Fitting a nanobody to a phage connector protein

A helical surface that mixes greasy and charged side chains poses a two-part problem: a binder must cover the nonpolar patches without stripping water from charges it cannot pair. Here that surface belongs to a bacterial phage gp6-like head-tail connector protein, and the binder is a nanobody. All structures and binding outcomes described are computed predictions, and none comes from an assay.

Target sequence: MAITLDEMKKYLRVDFTDDDALIEKLMSEAKNRCLDILRIEADKKATLDTSSISNFDMALMYCVAYTYEHREDCDYKSLNLTLRALLYADREARF

Starting nanobody: QVKLEESGGGSVQAGGSLRLSCAASGHLSNPLQMGWFRQVPGKEREGVARIIRSYDITWYADSVRDRFTISQDNAKNTVYLQMNSLKLEDTAIYYCTLLQILSIEEDEVEVVWGQGTQVTVSS

Numbering runs sequentially along each chain, without an antibody scheme. Substitutions are always in the binder, and each design builds on the best design so far. At the start, the binder's CDR2 loop lies against the target's Tyr11 and its helix from Met58 to Glu69, while CDR1 and CDR3 meet the target helix bearing Thr82 and Leu86.

We begin with Ser54Ala + Asp56Ser + Asp107Tyr. The old residues only graze the target: Ser54 at Tyr62, Asp56 at Tyr11, and Asp107 at Leu81 and Arg84. This form is predicted to perform better than the starting design, and all three substitutions carry forward. Ala54 now packs on target Tyr62 and Tyr107 on Leu81 and Arg84, although binder Val109 leaves target Ala85. The added nonpolar contact plausibly helps, but the credit cannot be divided.

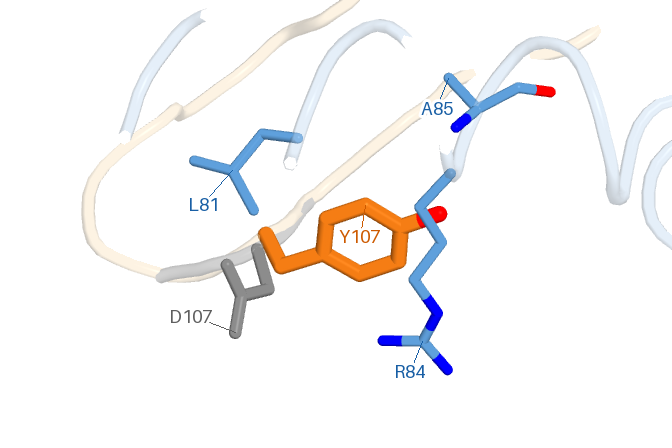
Asp107Tyr beside target Leu81, Arg84 and Ala85, with the old side chain gray, the new one orange and target residues blue. Each close-up shows one of several predicted models, with close polar atoms joined by dashes; the discussion ignores those that don't recur across predictions.

Next comes Leu32Phe + Arg50Thr + Tyr107Ser + Val111Asn. Leu32 rests on target Thr82 and Leu86, Arg50 hydrogen-bonds to Asn55 and touches Met58, Tyr107 covers Leu81 and Arg84, and Val111 meets Glu92. The predicted effect is weaker binding. Phe32 adds target Ala85, but Thr50 loses the hydrogen bond, and Ser107 and Asn111 hardly reach the target. Those losses may outweigh the gain.

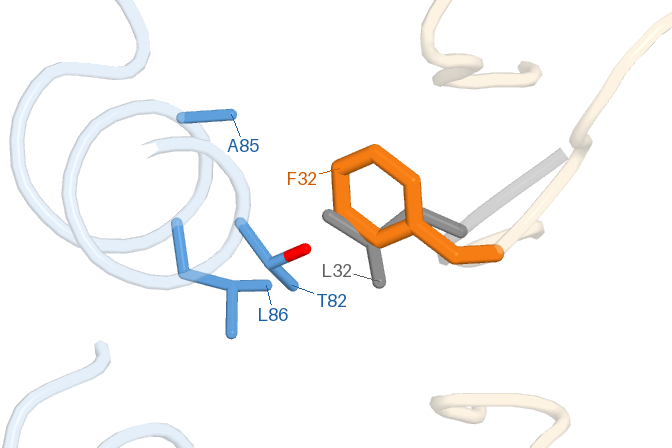
Leu32Phe with target Thr82, Ala85 and Leu86.

Leu32Val + Tyr55Leu + Ile57Asn changes Leu32 again and two CDR2 residues. Tyr55 spreads over target Tyr62, Ala65, Tyr66 and Glu69, and Ile57 over Met58, Met61 and Tyr62. In the prediction, this seems to hurt binding badly. No reliable arrangement of the complex emerges, perhaps because so much nonpolar cover disappears together.

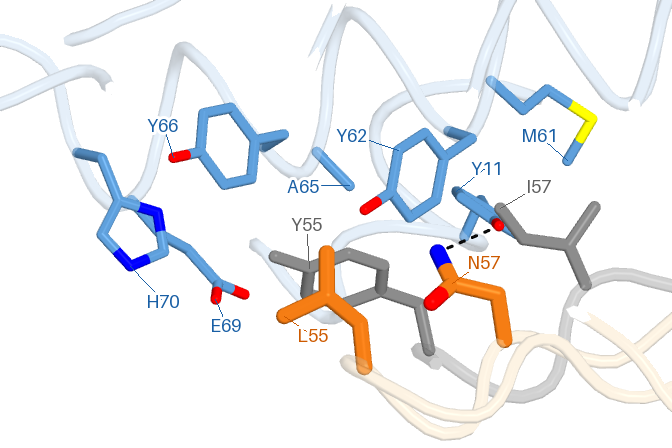
Tyr55Leu and Ile57Asn near target Tyr11, Met61, Tyr62, Tyr66 and Glu69.

Arg50His + Tyr55Leu + Glu105Asp alters the partner of target Asn55, the same tyrosine, and a glutamate that forms a salt bridge with target Lys77. The computed verdict for binding is severe impairment. Again the binder cannot be placed with confidence. Tyr55Leu is common to this design and the previous one, which casts suspicion on it without isolating it.

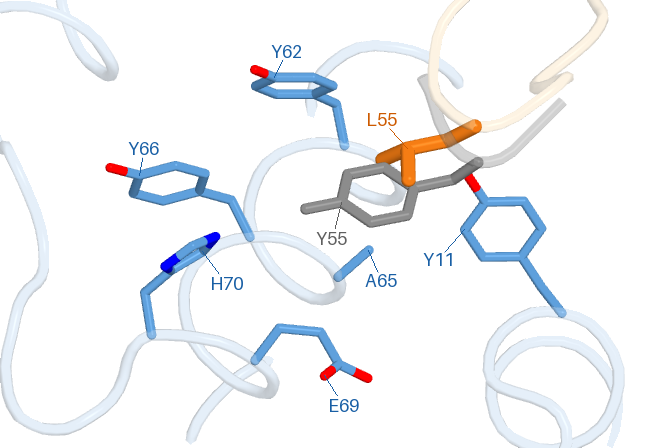
Tyr55Leu near target Tyr62, Ala65, Tyr66 and Glu69.

In Tyr55Ile + Trp59Met + Ile104Val + Tyr107Leu, the outgoing residues touch the target's Tyr62 patch, Met58, Leu81, and Leu81 with Arg84, respectively. The predicted effect is strongly unfavorable for binding. There is no dependable structure to inspect, but three aromatic side chains are gone, and smaller aliphatic ones may not cover the same area.

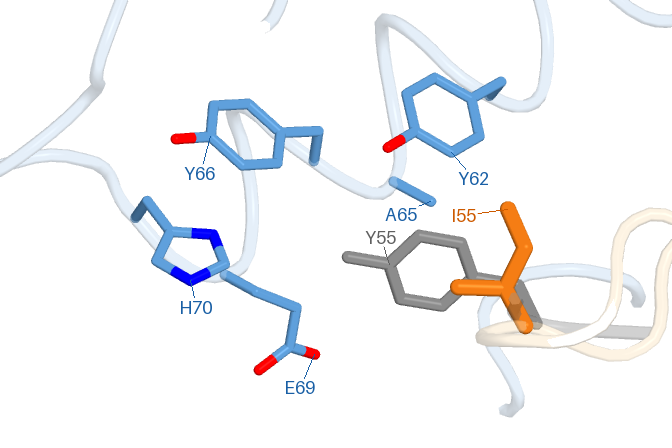
Tyr55Ile near target Tyr62, Ala65, Tyr66 and Glu69.

Consider Ile52Asn + Ser56Thr + Thr58Ser. Ile52 spans target Met58, Tyr62 and Leu86, while Ser56 brushes target Tyr11 and binder Thr58 hydrogen-bonds to it. Binding is expected to fall far below that of the best design so far. Asn52 keeps only Met58, and neither of the other positions holds a steady contact. A polar amide probably makes a poor bridge between two greasy helices.

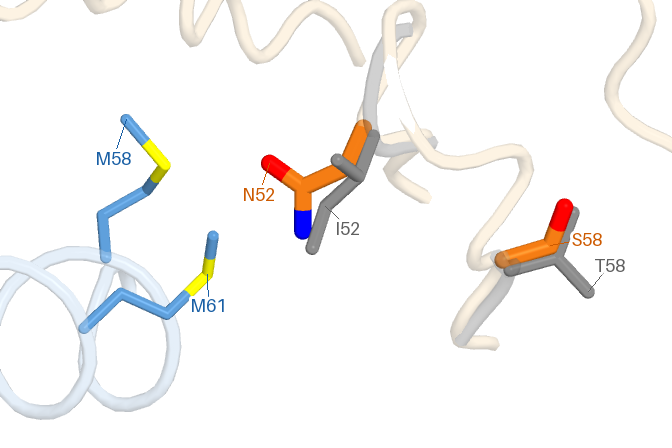
Ile52Asn and Thr58Ser near target Met58 and Met61, with the old binder laid onto the new pose.

Arg50Tyr + Tyr55Asp + Ile57Arg + Val111Leu replaces residues touching target Asn55, the patch from Met58 to Glu69, and Glu92. Against the target, this form is predicted to perform far worse than the best design so far. The model finds no convincing placement. Two new charges in a largely nonpolar region are a plausible cause, since burying them costs hydration.

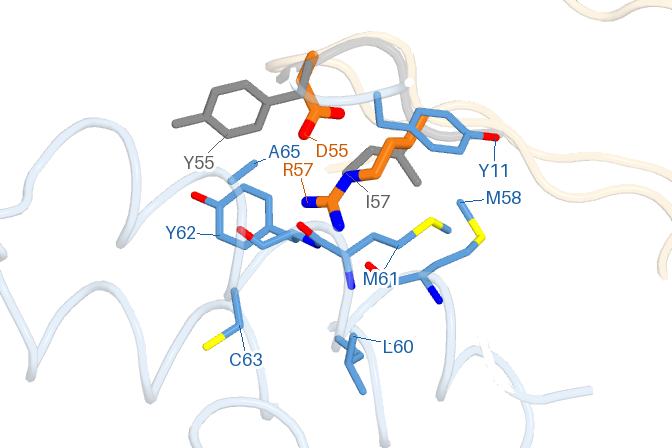
Ile57Arg and Tyr55Asp near target Tyr11, Met58, Met61, Tyr62 and Ala65, with the variant laid onto the earlier design's pose.

Tyr55Asp + Ile101Tyr + Glu105Asp changes the residues on the target's Tyr62 patch, Thr82 and Lys77. The modelled effect is much weaker binding. The geometry is again unresolved, but Asp55 would both remove the ring and bring a negative charge toward target Glu69.

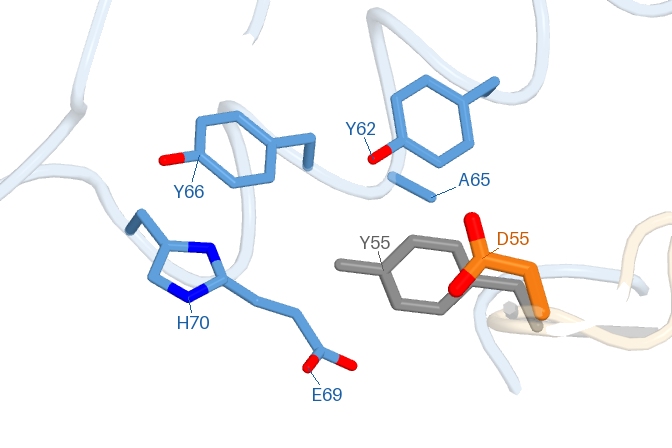
Tyr55Asp near target Tyr62, Tyr66 and Glu69, with the variant laid onto the earlier design's pose.

Now take Gln33Leu + Ile52Leu + Tyr55Arg. Gln33 hydrogen-bonds to target Asn55 and touches Leu86, while Ile52 and Tyr55 share target Tyr62. As modelled, this seems to hurt binding greatly. Arg55 forms a salt bridge with target Glu69 and a hydrogen bond with Tyr11, but leaves Tyr62 and Tyr66. Leu52 loses target Met58, which Leu33 picks up. The new charge pair apparently cannot repay the lost packing.

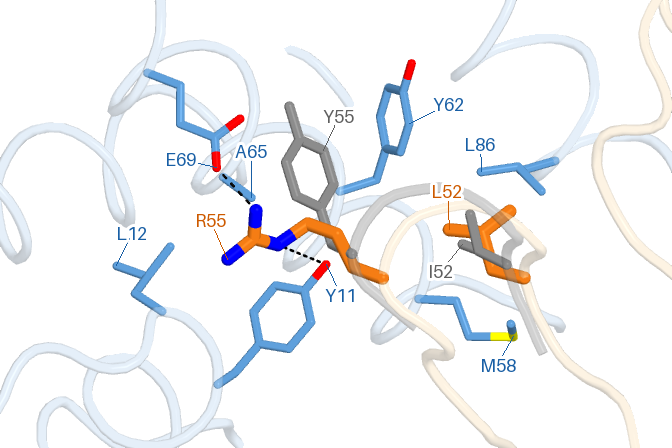
Tyr55Arg and Ile52Leu with target Tyr11, Met58, Tyr62, Glu69 and Leu86.

Gln33Tyr + Ile51Met + Ile52Leu revisits two of those positions and adds Ile51, which only skims target Met58. The predicted verdict is a large impairment of binding. Tyr33 loses the bond to target Asn55 and Met51 makes no steady contact, yet Leu52 keeps all of isoleucine's partners. The contacts do not explain so large a drop.

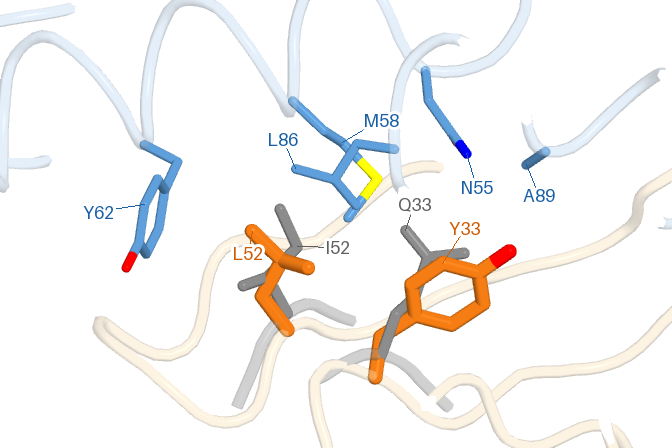
Ile52Leu and Gln33Tyr with target Asn55, Met58, Tyr62 and Leu86.

Leu32Phe + Ile52Ala + Ile104Val + Tyr107Trp changes two residues on target Leu86 and two on target Leu81. The computed effect is highly unfavorable for binding. No trustworthy complex results. Alanine may leave a hollow where Ile52 joined the helices, though the two larger rings could also contribute.

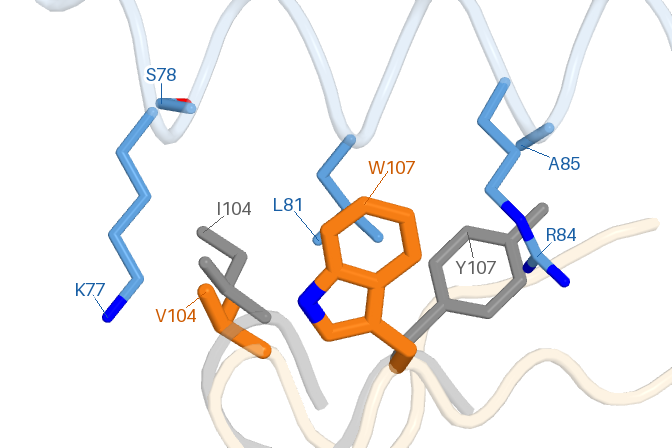
Tyr107Trp and Ile104Val near target Lys77, Ser78, Leu81 and Arg84.

Leu32Phe + Ile104Val + Tyr107Ser concerns the contacts with target Thr82, Leu86, Leu81 and Arg84. Binding is expected to decrease relative to the best design so far. Phe32 again adds target Ala85 and Val104 gains Lys77 and Ser78, but Ser107 scarcely touches Leu81, and binder Ala54 leaves target Tyr62. Either the bulkier Phe32 or the short Ser107 could be responsible.

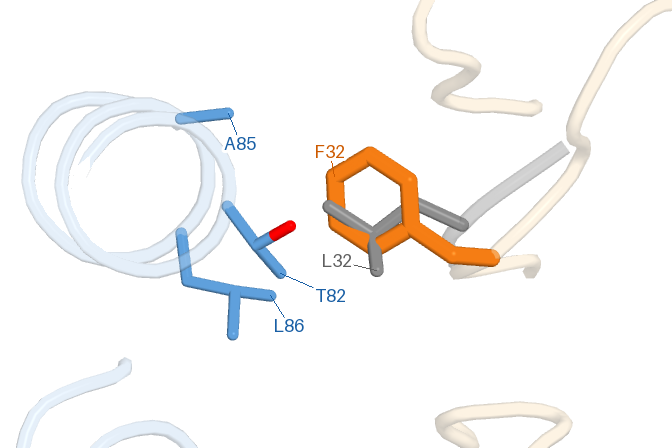
Leu32Phe against target Thr82, Ala85 and Leu86.

Gln33Leu + Ile104Val + Tyr107Asp + Val111Ile replaces residues touching target Asn55, Leu86, Leu81, Arg84 and Glu92. This form is predicted to perform on a par with the best design so far and is not carried forward. Leu33 gives up the hydrogen bond, Asp107 only grazes target Leu81, Val104 again gains Lys77 and Ser78, and Ile111 stays on Glu92. Neither the Gln33 bond nor the Tyr107 ring therefore looks essential.

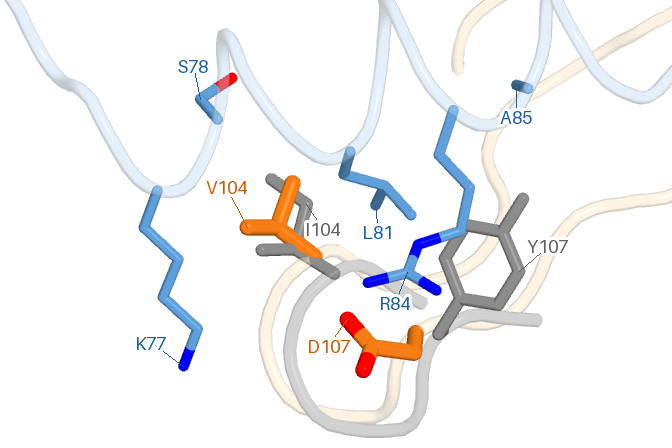
Ile104Val and Tyr107Asp with target Lys77, Ser78, Leu81 and Arg84.

In Ser56Gly + Leu99Thr + Ile101Thr, Ser56 lies lightly against target Tyr11, Leu99 rests on Ala85 and Leu86, and Ile101 on Thr82. The predicted effect is that binding gets much weaker. The new residues make almost no contact, binder Leu32 leaves target Leu86, and binder Thr58 loses its bond to target Tyr11. Smaller, more polar threonines probably leave this helix poorly covered.

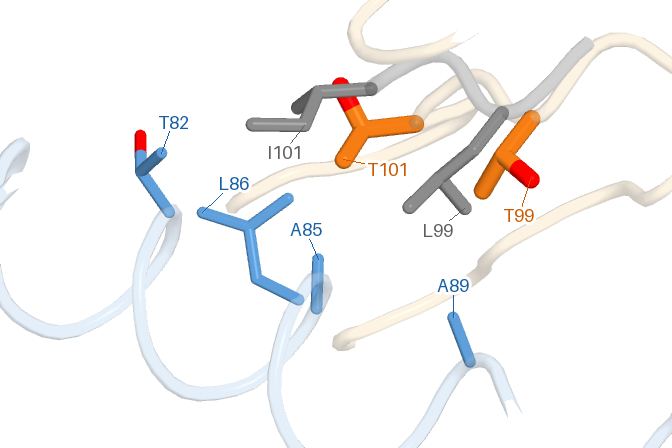
Leu99Thr and Ile101Thr near target Thr82, Ala85, Leu86 and Ala89.

Next is Asn30Arg + Gln33Met + Ile104Val + Tyr107Glu. Asn30 has no steady partner, Gln33 meets target Asn55 and Leu86, Ile104 meets Leu81, and Tyr107 covers Leu81 and Arg84. By prediction this seems to help binding, and all four substitutions are kept. Arg30 hydrogen-bonds to target Ser78, Met33 packs on Met58 and Leu86, Val104 touches Lys77, Ser78 and Leu81, and Glu107 forms a salt bridge with Arg84. Glutamate's extra methylene may supply the reach aspartate lacked, though no substitution is tested alone.

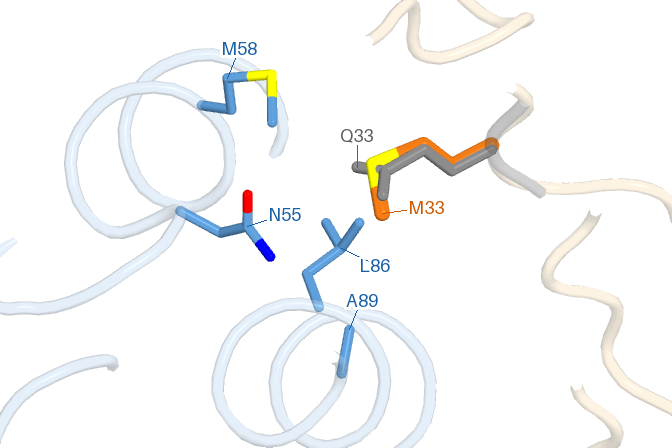
Gln33Met with target Asn55, Met58, Leu86 and Ala89.

Leu32Thr + Tyr55Lys + Ile101Asn changes two residues on target Thr82, along with the tyrosine, which now hydrogen-bonds to target Glu69 as well as packing. The computed verdict for binding is heavy impairment. Lys55 pairs with Glu69 but loses Ala65 and Tyr66, Thr32 disengages, and Asn101 touches target Leu81 and hydrogen-bonds to Thr82. Once more, new polar bonds seem a poor exchange for nonpolar cover.

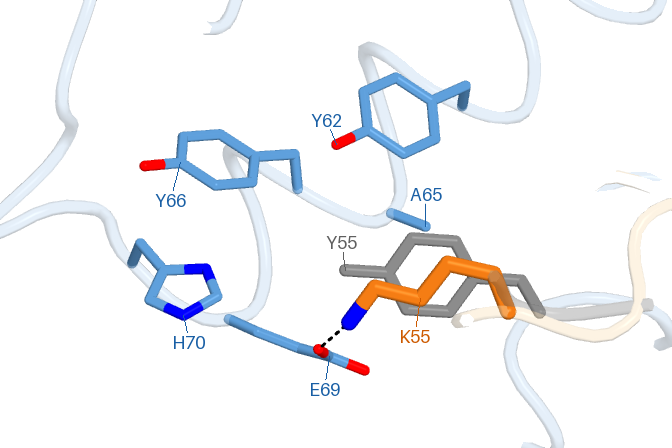
Tyr55Lys with target Tyr62, Ala65, Tyr66 and Glu69.

Arg50Tyr + Ile57Val + Trp59Phe alters three residues on target Met58. Arg50 now also hydrogen-bonds to target Ser54 and Asn55 and pairs with Asp90, while Ile57 also reaches Tyr11, Met61 and Tyr62. The predicted effect is very unfavorable for binding. All three keep Met58, but Tyr50 makes none of the polar bonds, and Val57 loses Tyr11 and Tyr62. Both the missing charge and the shorter branch may matter.

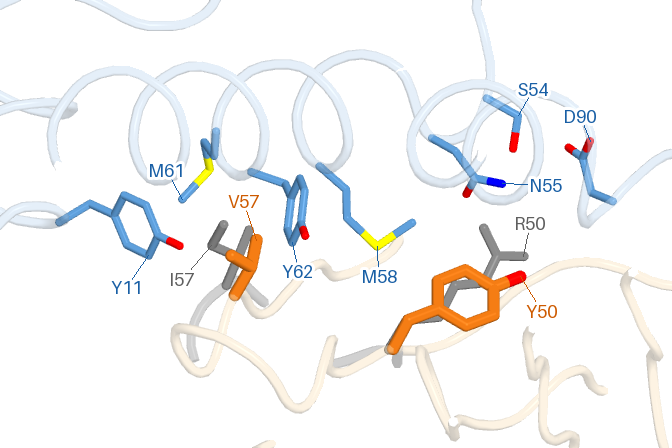
Arg50Tyr and Ile57Val with target Tyr11, Asn55, Met58, Tyr62 and Asp90.

Ile52Thr + Ser56Asp + Ile101Ala changes the residue spanning target Met58, Tyr62 and Leu86, the one brushing Tyr11, and one on Thr82. Binding is expected to decrease relative to the best design so far. All three new side chains only skim the target, and binder Leu32 and Leu99 leave target Leu86. Thinner packing is the likely reason.

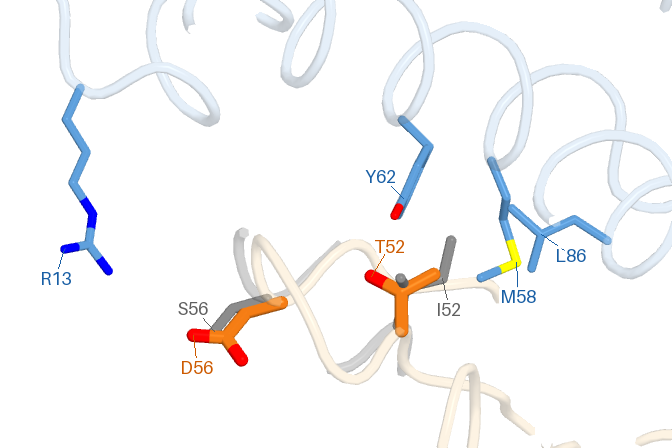
Ile52Thr and Ser56Asp near target Arg13, Met58, Tyr62 and Leu86.

In Pro31Ile + Arg50Lys + Val111Arg, Pro31 has no steady partner, Arg50 touches target Ser54, Asn55, Met58 and Asp90, and Val111 rests on Glu92 and Ala93. This form is predicted to perform better than the best design so far and replaces it. Lys50 keeps all those partners except Ser54. Arg111 forms its own salt bridge with target Asp90, packs on Ala89 and hydrogen-bonds to its backbone. Binder Arg30 gains bonds to target Tyr62 and Thr82. Better charge pairing probably helps, although Ile31, still without a contact, might contribute by reshaping CDR1.

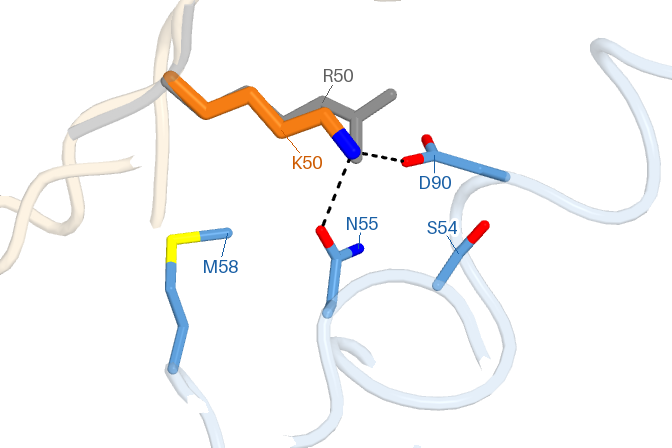
Arg50Lys with target Ser54, Asn55, Met58 and Asp90.

That design is the best overall, with a confidently modelled interface and far better predicted binding than the start. Its net changes are Asn30Arg + Pro31Ile + Gln33Met + Arg50Lys + Ser54Ala + Asp56Ser + Ile104Val + Asp107Glu + Val111Arg.

Final nanobody: QVKLEESGGGSVQAGGSLRLSCAASGHLSRILMMGWFRQVPGKEREGVAKIIRAYSITWYADSVRDRFTISQDNAKNTVYLQMNSLKLEDTAIYYCTLLQILSVEEEEVERVWGQGTQVTVSS

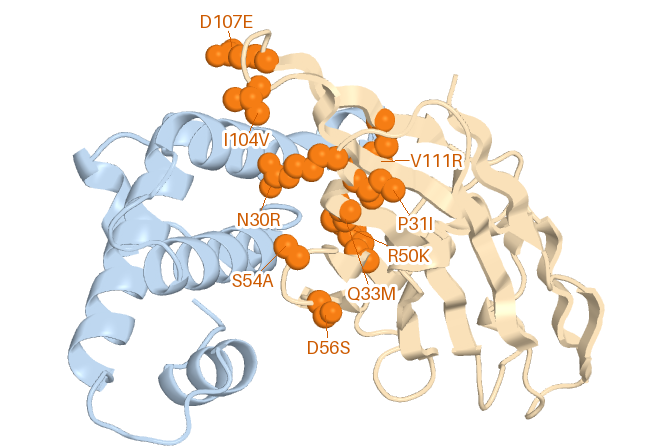
The whole final complex, with the target pale blue, the binder pale orange and side chains that differ from the start as orange spheres.

What does this target want? The predictions favor a well-filled nonpolar center. In the binder, that means Tyr55 across target Tyr62, Ala65 and Tyr66 with a hydrogen bond to Glu69, Ile52 and Ile57 on Met58 and Tyr62, and Leu32, Met33, Leu99 and Ile101 along the Thr82 to Ala89 stretch. Around this center they favor long side chains with matching partners: binder Lys50 and Arg111 at target Asp90, Glu107 at Arg84, and Arg30 at Tyr62, Ser78 and Thr82.

Because substitutions came in groups, each preference is an inference. Still, every design that replaces binder Tyr55 or Ile52 is predicted to bind worse, as is every one that removes the positive charge at position 50. The predictions argue against shrinking the central side chains or making them polar, even when doing so buys a salt bridge.